Target, acylphosphatase from Halanaerobiales: MESKVRKHLYISGHVQGVGFRWYTNQQANNLGITGWVKNLNDGRVEAVLVGDKLKVNKMIDLIKQGSPLSEVEDLEIIDEEFQDEFSKFKVKY

Starting antibody Fv (H: marks heavy-chain residues and L: light-chain residues, numbered sequentially along each chain; target residues have no prefix): VH: QVQLQESGPGLVKPSETLSLTCTVSGGSINTDEYVLTWIRQSPGKGLEWIGHIFDGRITIYNPSLKSRLTISIDTSKTQFSLKLSSVTAADTAIYYCVRSSENGDEEIWGQGTMVTVSS VL: DIQMTQSPSSLSASVGDRVTITCQASQDIGKFFNWYQQKPGKAPKLLIYDASRLQTGVPSRFSGSGSGTDFTFTISSLQPEDIATYFCQHVDFLYSAFGGGTKVEIK

In silico complex, binder last:
């Protein structure tokens, strides 16, 4: 039985100014994941991923890989209660 | 409301540098939000992606043009530019500038400018 | 490099007909794929992004489908104002390529 999950990510490393948000947005929409990605003032990237558990896990693997110019050094993942509040995945500013 | 306008010489001699500027009015060229793109269309050849600039400082070029190509941005003038060196007749085309959102749901094209490479 | 093969290169159909255009990518590009309409003397206009999402203001008679290597564009009921050339495009942050175009005419 597939289940929906909500994961909240904080991504550290060389992850801003390297095409990471565009990469993440394209990959999430390709997988049918909803949520958002944004840059934080402290240099990290923050994301919320909502969707099928297997697809979200695949998305996390893609985020660990990162865009070609990025270097992901650490990834904090917070499990949150599923809420079906997003219609698509977006870059936030 | 947002408008893009290409400008530059319509005639360029072979071996010289083609230089075009895209002026954006009524909107932003913030590459934190937008992807700024050059595309050309030659008679009978269709559309060819030249390159884009995004995420503040990342410039990606079509591999076939990369050795001759520079795309740059001037945020103070709300402009971005194309330089293509060592042109030949094969570079004759209509050149378009394009602003797209990173979300893919917003895209605005200039009207295009014809550039002819001829002696 | 990714090649986009678009077919047919031209077609004629009657008003009200269903029109289908296909595009094939030389490798798996997921849904990183758009459709454009271009009328003579004008710049291309984005109709569909992410393979199947309609751009704001685009009539619902236009649709797109596909993922991976095979993509389909459909006009469910051709209208006179749909006379144009249609292009497919692959685009991601590293590369972009267009198909050769399909000229659609009313017979």
């Amino acid at each position: 039985m597939e289940s929906k999950v909500r994961k909240h990510l904080y991504i550290s490393g060389h992850v801003q100014g390297v095409g990471f948000r565009w990469y993440t947005n394209q990959q999430a929409n390709n997988l049918g994941i909803t949520g958002w990605v944004k840059n934080l003032n402290d240099g990290r990237v923050e994301a919320v991923l909502v969707g099928d558990k297997l697809k979200v896990n695949k998305m996390i693997d893609l985020i660990k890989q990162g865009s070609p110019l990025s270097e992901v050094e650490d990834l904090e993942i917070i499990d949150e209660e599923f809420q079906d509040e997003f219609s698509k995945f977006k870059v936030k500013y | 409301q947002v408008q893009l306008q290409e400008s530059g010489p319509g005639l360029v001699k072979p071996s010289e540098t083609l230089s075009l500027t895209c002026t954006v009015s009524g909107g932003s060229i913030n590459t934190d939000e937008y992807v700024l793109t050059w595309i050309r269309q030659s008679p009978g050849k269709g559309l060819e992606w030249i390159g884009h600039i995004f995420d503040g400082r990342i410039t990606i070029y079509n591999p076939s043009l990369k050795s001759r190509l520079t795309i740059s941005i001037d945020t103070s003038k709300t402009q971005f530019s194309l330089k293509l060196s060592s042109v030949t007749a094969a570079d004759t085309a209509i050149y378009y500038c394009v602003r797209s959102s990173e979300n893919g749901d917003e895209e605005i094209w200039g009207q295009g400018t014809m550039v002819t490479v001829s002696s | 490099d990714i090649q986009m093969t678009q077919s047919p290169s031209s077609l004629s159909a009657s008003v009200g007909d269903r029109v289908t255009i296909t595009c094939q990518a030389s490798q798996d590009i997921g849904k990183f794929f758009n459709w454009y309409q271009q009328k003579p003397g004008k710049a291309p206009k984005l109709l569909i992004y992410d393979a199947s999402r309609l751009q704001t203001g685009v009539p619902s008679r236009f649709s797109g489908s596909g993922s991976g290597t095979d993509f389909t564009f459909t006009i469910s009921s051709l209208q006179p104002e749909d006379i144009a050339t249609y292009f497919c495009q692959h685009v991601d942050f590293l590369y972009s390529a267009f198909g050769g175009g399909t000229k659609v005419e009313i017979k």

All structures and outcomes here are computed predictions, not measurements.

## Variant 1

Is predicted binding enhanced by H:Val35→Met/H:Asn103→Glu?

Result: No, it is greatly diminished, and the starting design remains the reference. There, H:Val35 rests against Trp22, while H:Asn103 in CDR-H3 lies along Lys90 and Val91 and hydrogen-bonds to the Val91 backbone. The variant cannot be placed reliably, so its contacts offer no explanation.

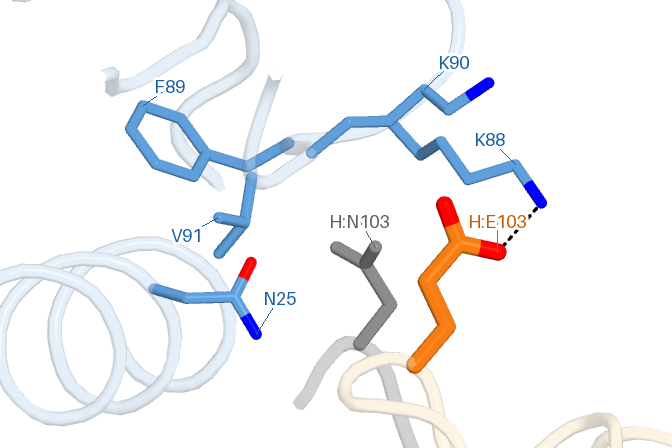
H:Asn103→Glu near Lys90 and Val91, with the old side chain gray, the new one orange and target residues blue. Here and below, any dashes link polar atoms that lie close in one sampled model; only those that persist from model to model count as bonds in the text.

## Variant 2

Is H:Asp32→Thr/H:Asn103→Pro likely to hurt the interaction?

Result: Yes, it is predicted to hurt badly. H:Thr32 keeps a backbone hydrogen bond to Arg21 but loses the salt bridge. Proline, which cannot donate a hydrogen bond, gives up Lys90 and Val91. Neighboring H:Glu102 takes over those contacts and loses its bonds to Asn25 and Tyr93, suggesting a displaced loop.

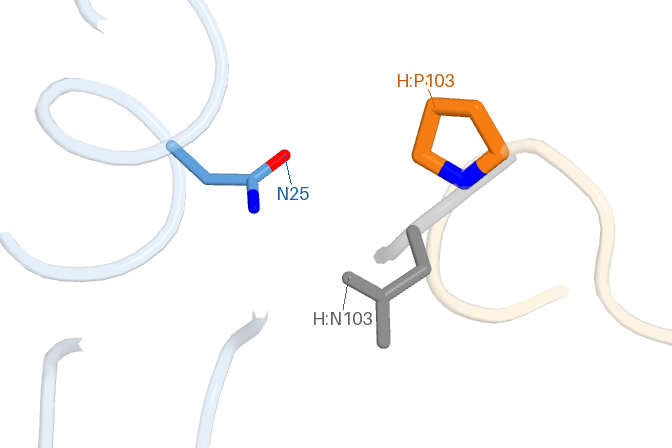
H:Asn103→Pro near Asn25, with the old binder laid onto the new pose.

## Variant 3

Suppose H:Asp32→Tyr/L:Asp50→Thr is introduced. What happens to binding?

Result: Predicted binding stays about level, and the reference stands. H:Tyr32 also keeps the backbone bond to Arg21 without the salt bridge, and L:Thr50 only grazes Asn29, as aspartate did. That salt bridge seems dispensable, which makes proline the likelier cause of variant 2's decline.

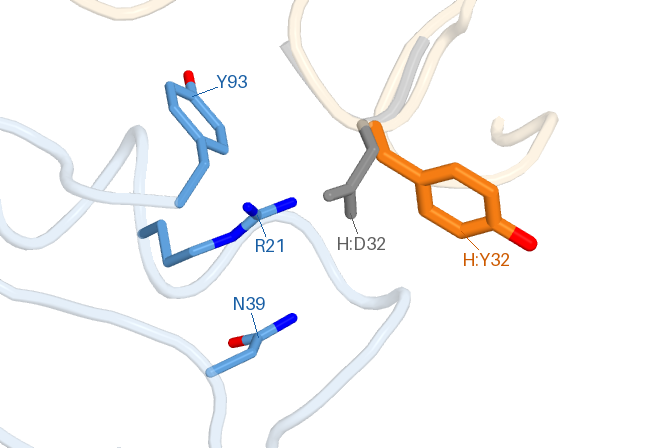
H:Asp32→Tyr beside Arg21, Asn39 and Tyr93.

## Variant 4

What does L:Lys31→Asn/L:Phe93→Ile do to affinity?

Result: It raises predicted affinity, making this the new reference. L:Asn31 in CDR-L1 keeps the backbone bond to Asn30 and now nestles against that residue. L:Ile93 in CDR-L3 retains Trp22 and Tyr23 but trades Pro68 for Gly19, and L:Phe32 gains Gln27. Smaller side chains may fit this helix more closely, though neither swap is tested alone.

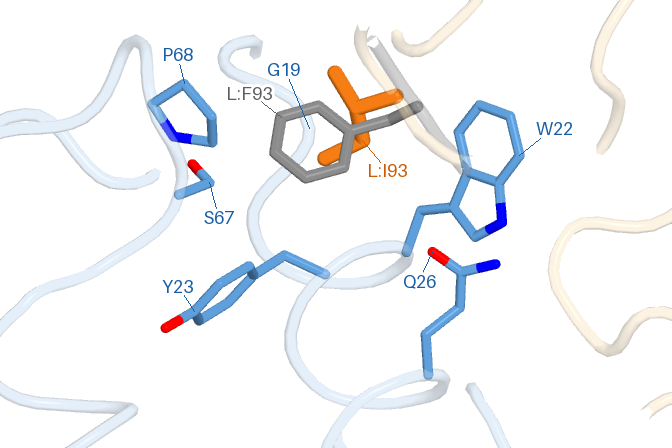
L:Phe93→Ile among Gly19, Trp22, Tyr23 and Pro68.

## Variant 5

Should L:Gly30→Ala/L:Leu94→Gly be considered a downgrade?

Result: Yes, a large predicted downgrade, with no dependable pose. In the reference, L:Gly30 skims Asn30 and L:Leu94 leans on Pro68. Glycine has no side chain for that hydrophobic contact, and alanine might strain CDR-L1, but both explanations are conjecture.

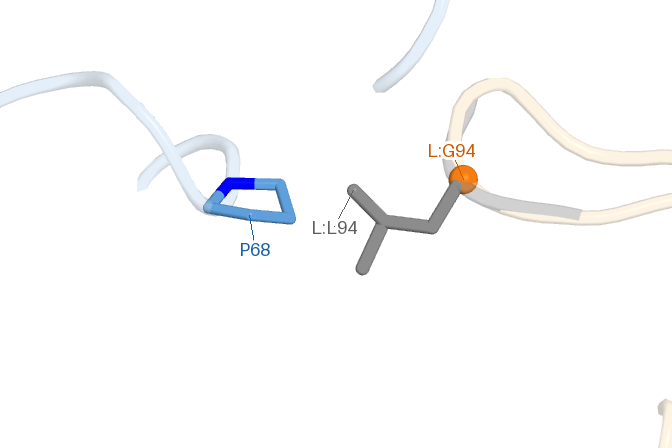
L:Leu94→Gly near Pro68, with the variant laid onto the earlier design's pose.

## Variant 6

Does H:Asn103→Tyr/L:Leu94→Tyr deserve priority among binders to make?

Result: No, predicted binding falls sharply. Bulky rings replace the asparagine that bonds to Val91 and the leucine against Pro68. Crowding is plausible, but the modelled complex is too uncertain to show it.

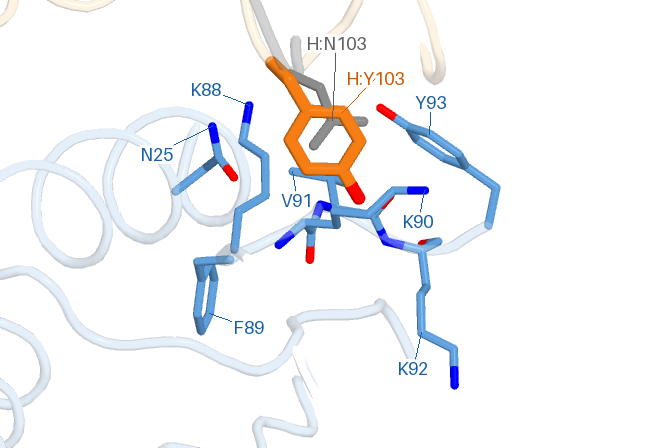
H:Asn103→Tyr near Lys90 and Val91, with the variant laid onto the earlier design's pose.

## Variant 7

Is predicted binding enhanced by H:Ile58→Trp/L:Asn31→Tyr?

Result: No, it is strongly diminished. H:Ile58 in CDR-H2 touches Gly17, Val18 and Leu69; tryptophan keeps the latter pair and hydrogen-bonds to the Gly17 backbone. L:Tyr31 still touches Asn30 but loses the backbone bond, while L:Val91 loses its bond to Gln26 and L:Phe32 leaves Gln27. The added bulk may unseat the light chain.

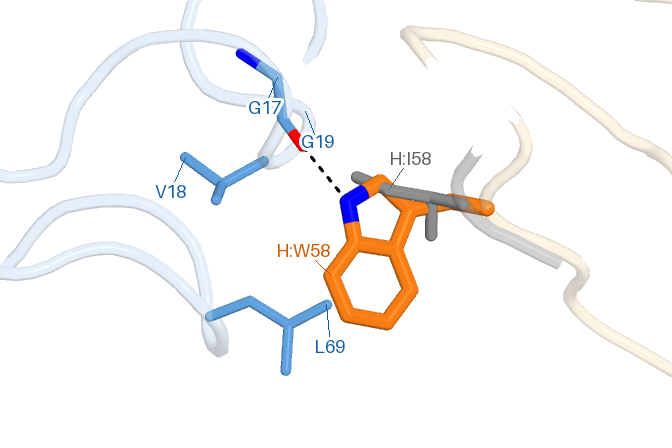
H:Ile58→Trp beside Gly17, Val18 and Leu69.

## Variant 8

Is H:Asn103→Tyr/L:Asp92→Leu likely to hurt the interaction?

Result: Yes, severely in the prediction, and no credible pose emerges. L:Asp92 only brushes Trp22 and Gln26 in the reference, whereas H:Asn103 bonds to Val91. Suspicion falls on the tyrosine shared with variant 6, although the aspartate could help shape its own loop.

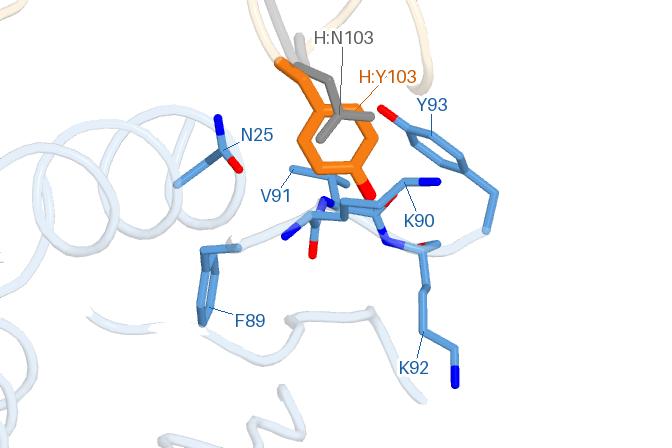
H:Asn103→Tyr near Val91 and Tyr93, with the variant laid onto the earlier design's pose.

## Variant 9

Suppose H:Val35→Ile/H:Gly56→Arg is introduced. What happens to binding?

Result: Predicted binding increases, and both swaps enter the reference. H:Ile35 keeps valine's contact with Trp22. H:Gly56 had no lasting contact, whereas the long arginine reaches out to hydrogen-bond with Gln16 and lie against Gly17. This added reach is a plausible source of the gain, but isoleucine may contribute.

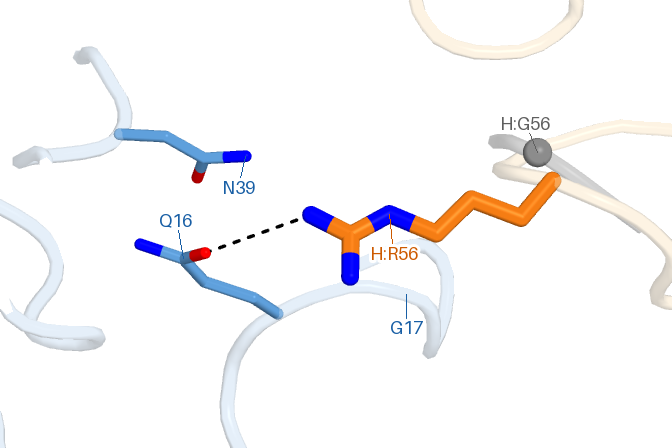
H:Gly56→Arg beside Gln16, Gly17 and Asn39.

## Variant 10

What does L:Arg53→Phe/L:Leu94→Phe do to affinity?

Result: It lowers predicted affinity. The rings keep the old contacts, L:Phe53 with Lys88 and L:Phe94 with Pro68. L:Asp50 even gains a salt bridge to Lys88, while H:Glu102 slips off Trp22. These changes do not clearly account for the decline.

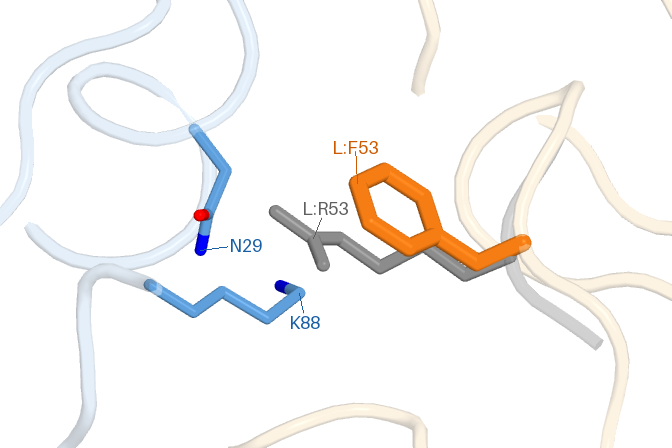
L:Arg53→Phe beside Asn29 and Lys88.

## Variant 11

Should H:Phe54→Tyr/H:Asp105→Ser be considered a downgrade?

Result: Yes, a predicted downgrade. H:Tyr54 sits against Gly19 and Trp22 as phenylalanine did, and H:Ser105 drops a faint contact with Lys88. L:Ile93 shifts from Gly19 to Pro68. An unpartnered hydroxyl or the lost negative charge near Lys88 could be responsible; the contacts do not settle it.

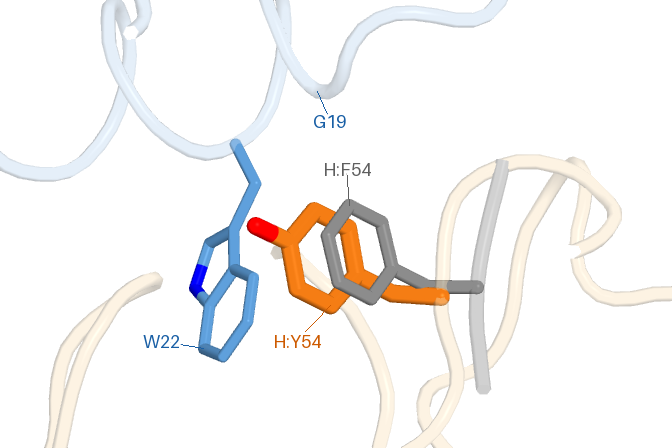
H:Phe54→Tyr beside Gly19 and Trp22.

## Variant 12

Does H:Asp55→Met/L:Phe32→Asn deserve priority?

Result: No, predicted binding drops steeply. H:Asp55 hydrogen-bonds to the backbone of Gly17, Val18 and Gly19 and forms a salt bridge with Arg21, an arrangement well suited to a carboxylate. Methionine merely touches Gly17, and H:Arg56 loses its Gln16 bond. L:Asn32 keeps Gln26 but gives up the ring's contacts with Gln27 and Asn30. New light-chain bonds to Asn29 apparently cannot compensate.

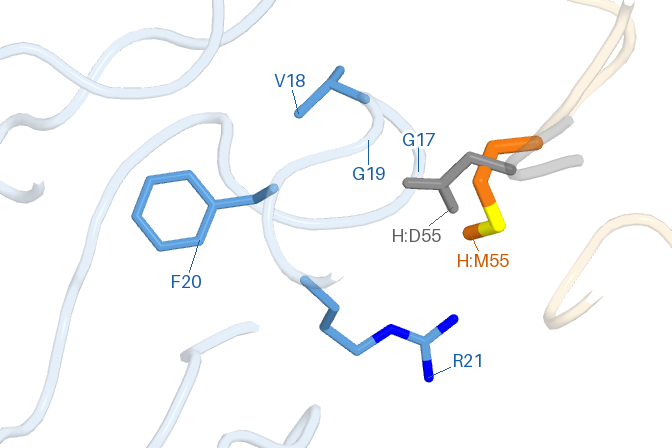
H:Asp55→Met beside the target segment from Gly17 to Arg21.

## Variant 13

Is predicted binding enhanced by L:Asp50→Leu/L:Arg53→Met?

Result: No, it is much diminished. In CDR-L2, L:Leu50 presses closer to Asn29 than aspartate did, but L:Met53 leaves Lys88, and L:Phe32 loses Asn30. Hydrophobic side chains may suit this polar patch poorly, which would also fit variant 10.

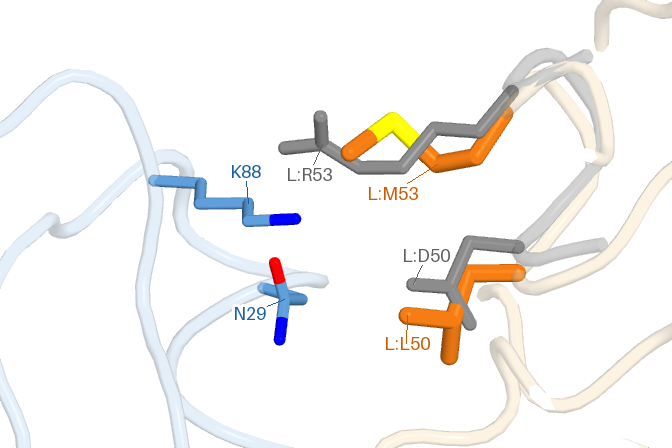
L:Asp50→Leu/L:Arg53→Met near Asn29 and Lys88.

## Variant 14

Is H:Glu102→Thr/L:Asn31→His likely to hurt the interaction?

Result: Yes, it is expected to hurt considerably. H:Thr102 keeps the Trp22 contact and Tyr93 bond and adds Val91, but loses the backbone bond to Asn25. L:His31 leaves Asn30 and only skims Asn29. H:His52, H:Phe54 and H:Ile58 also shed contacts while others form elsewhere, suggesting that the whole binder shifts.

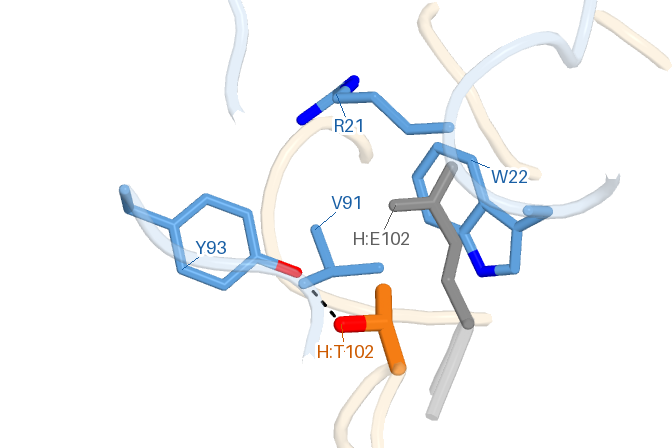
H:Glu102→Thr among Arg21, Trp22, Val91 and Tyr93.

## Variant 15

Suppose H:Ile35→Val/H:Glu102→Leu is introduced. What happens to binding?

Result: Predicted binding barely moves, so the reference is retained. The restored H:Val35 still meets Trp22, though L:Val91 loses touch with it. H:Leu102 keeps Trp22 and the Asn25 backbone bond, exchanging the Tyr93 bond for contact with Arg21 and Val91. Both swaps may be neutral, or they may cancel.

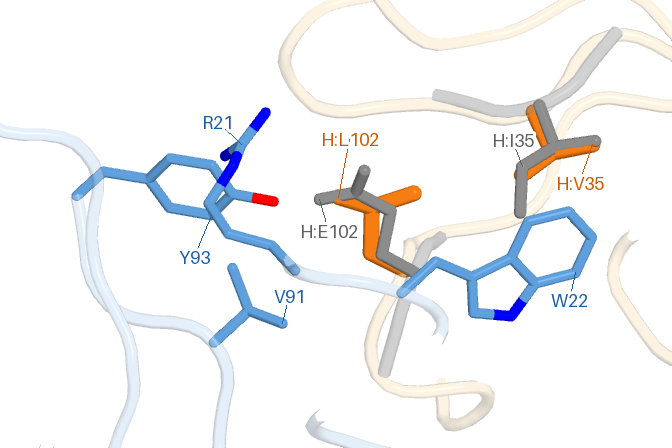
H:Ile35→Val/H:Glu102→Leu near Arg21, Trp22, Val91 and Tyr93.

## Variant 16

What does H:Asn103→Gly/L:Leu94→Gln do to affinity?

Result: It lowers predicted affinity drastically. H:Gly103 loses Lys90 and Val91 and just grazes Asn25. L:Gln94 still reaches Pro68, though it is more polar than leucine, and L:Val91 leaves Trp22. Since small and large replacements at H:103 both accompany steep declines, asparagine's particular fit probably matters.

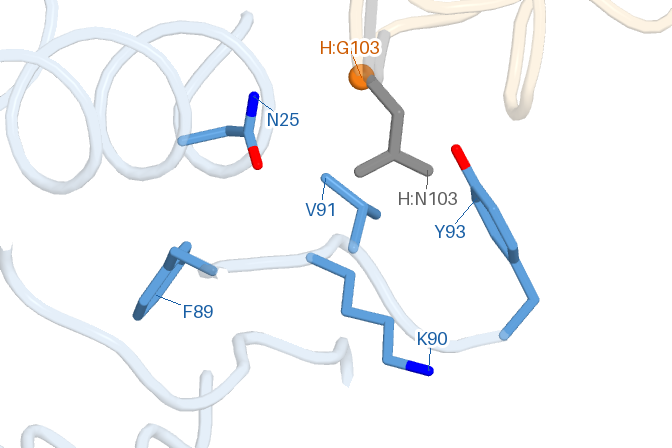
H:Asn103→Gly near Asn25, Lys90 and Val91.

## Variant 17

Should H:Glu102→Leu/L:Ile93→Asn be considered a downgrade?

Result: No, it is a predicted upgrade and becomes the reference. H:Leu102 again fits against Arg21, Trp22 and Val91, keeping the Asn25 bond but not the one to Tyr93. L:Asn93 exchanges isoleucine's packing against Gly19, Trp22 and Tyr23 for a hydrogen bond to the Gly19 backbone. Comparison with variant 15 points toward asparagine, but that variant also reverted H:Ile35, so the credit remains uncertain.

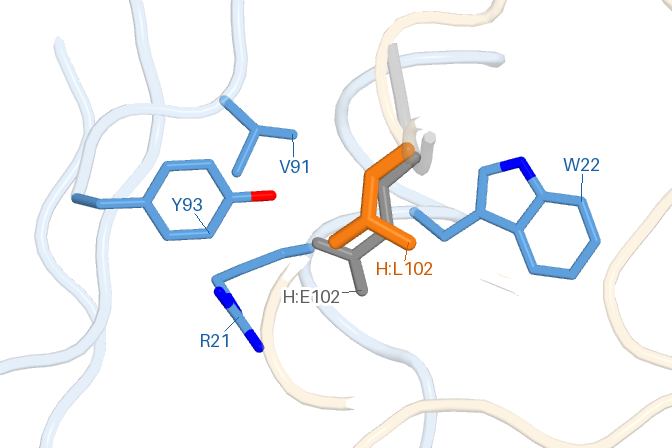
H:Glu102→Leu among Arg21, Trp22, Val91 and Tyr93.

## What the predictions favor

Variant 17 is the best design overall, with a confidently modelled interface and far better predicted binding than the start. It carries H:Val35→Ile/H:Gly56→Arg/H:Glu102→Leu/L:Lys31→Asn/L:Phe93→Asn.

Final sequence: VH: QVQLQESGPGLVKPSETLSLTCTVSGGSINTDEYILTWIRQSPGKGLEWIGHIFDRRITIYNPSLKSRLTISIDTSKTQFSLKLSSVTAADTAIYYCVRSSLNGDEEIWGQGTMVTVSS VL: DIQMTQSPSSLSASVGDRVTITCQASQDIGNFFNWYQQKPGKAPKLLIYDASRLQTGVPSRFSGSGSGTDFTFTISSLQPEDIATYFCQHVDNLYSAFGGGTKVEIK

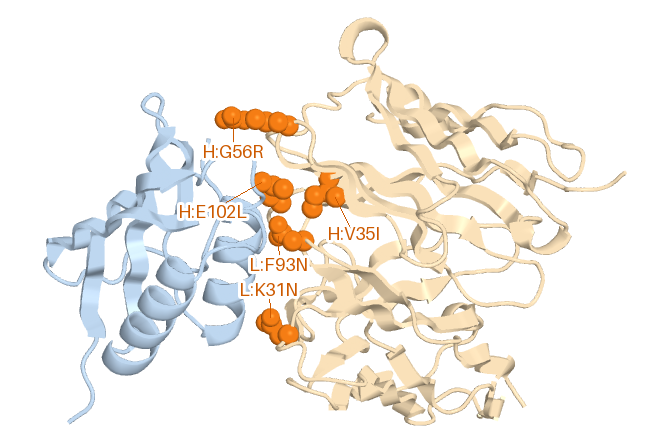
The whole final complex, with the target pale blue, the binder pale orange and side chains that differ from the start as orange spheres.

The predictions favor a largely hydrophobic surround for Trp22, supplied by H:Ile35, H:His52, H:Phe54, H:Leu102 and L:Val91. Aliphatic side chains also suit the neighboring patches, with H:Ile58 at Val18 and Leu69 and L:Leu94 at Pro68.

Around these, the target's exposed backbone favors short polar partners: H:Asp55 at Val18 and Gly19, where it also pairs with Arg21, L:Asn93 at Gly19, and H:Asn103 at Val91. A long donor, H:Arg56, reaches Gln16. Along the helix, the models favor L:Phe32 across Gln26, Gln27 and Asn30, with a compact L:Asn31 that preserves its backbone bond to Asn30.

Because swaps come in pairs, the cautions are inferences. The predictions argue against replacing H:Asn103, H:Asp55 or L:Leu94, putting rings at L:31 or H:58, and making both L:50 and L:53 hydrophobic. The salt bridge from H:Asp32 and the Tyr93 bond from H:102 appear expendable.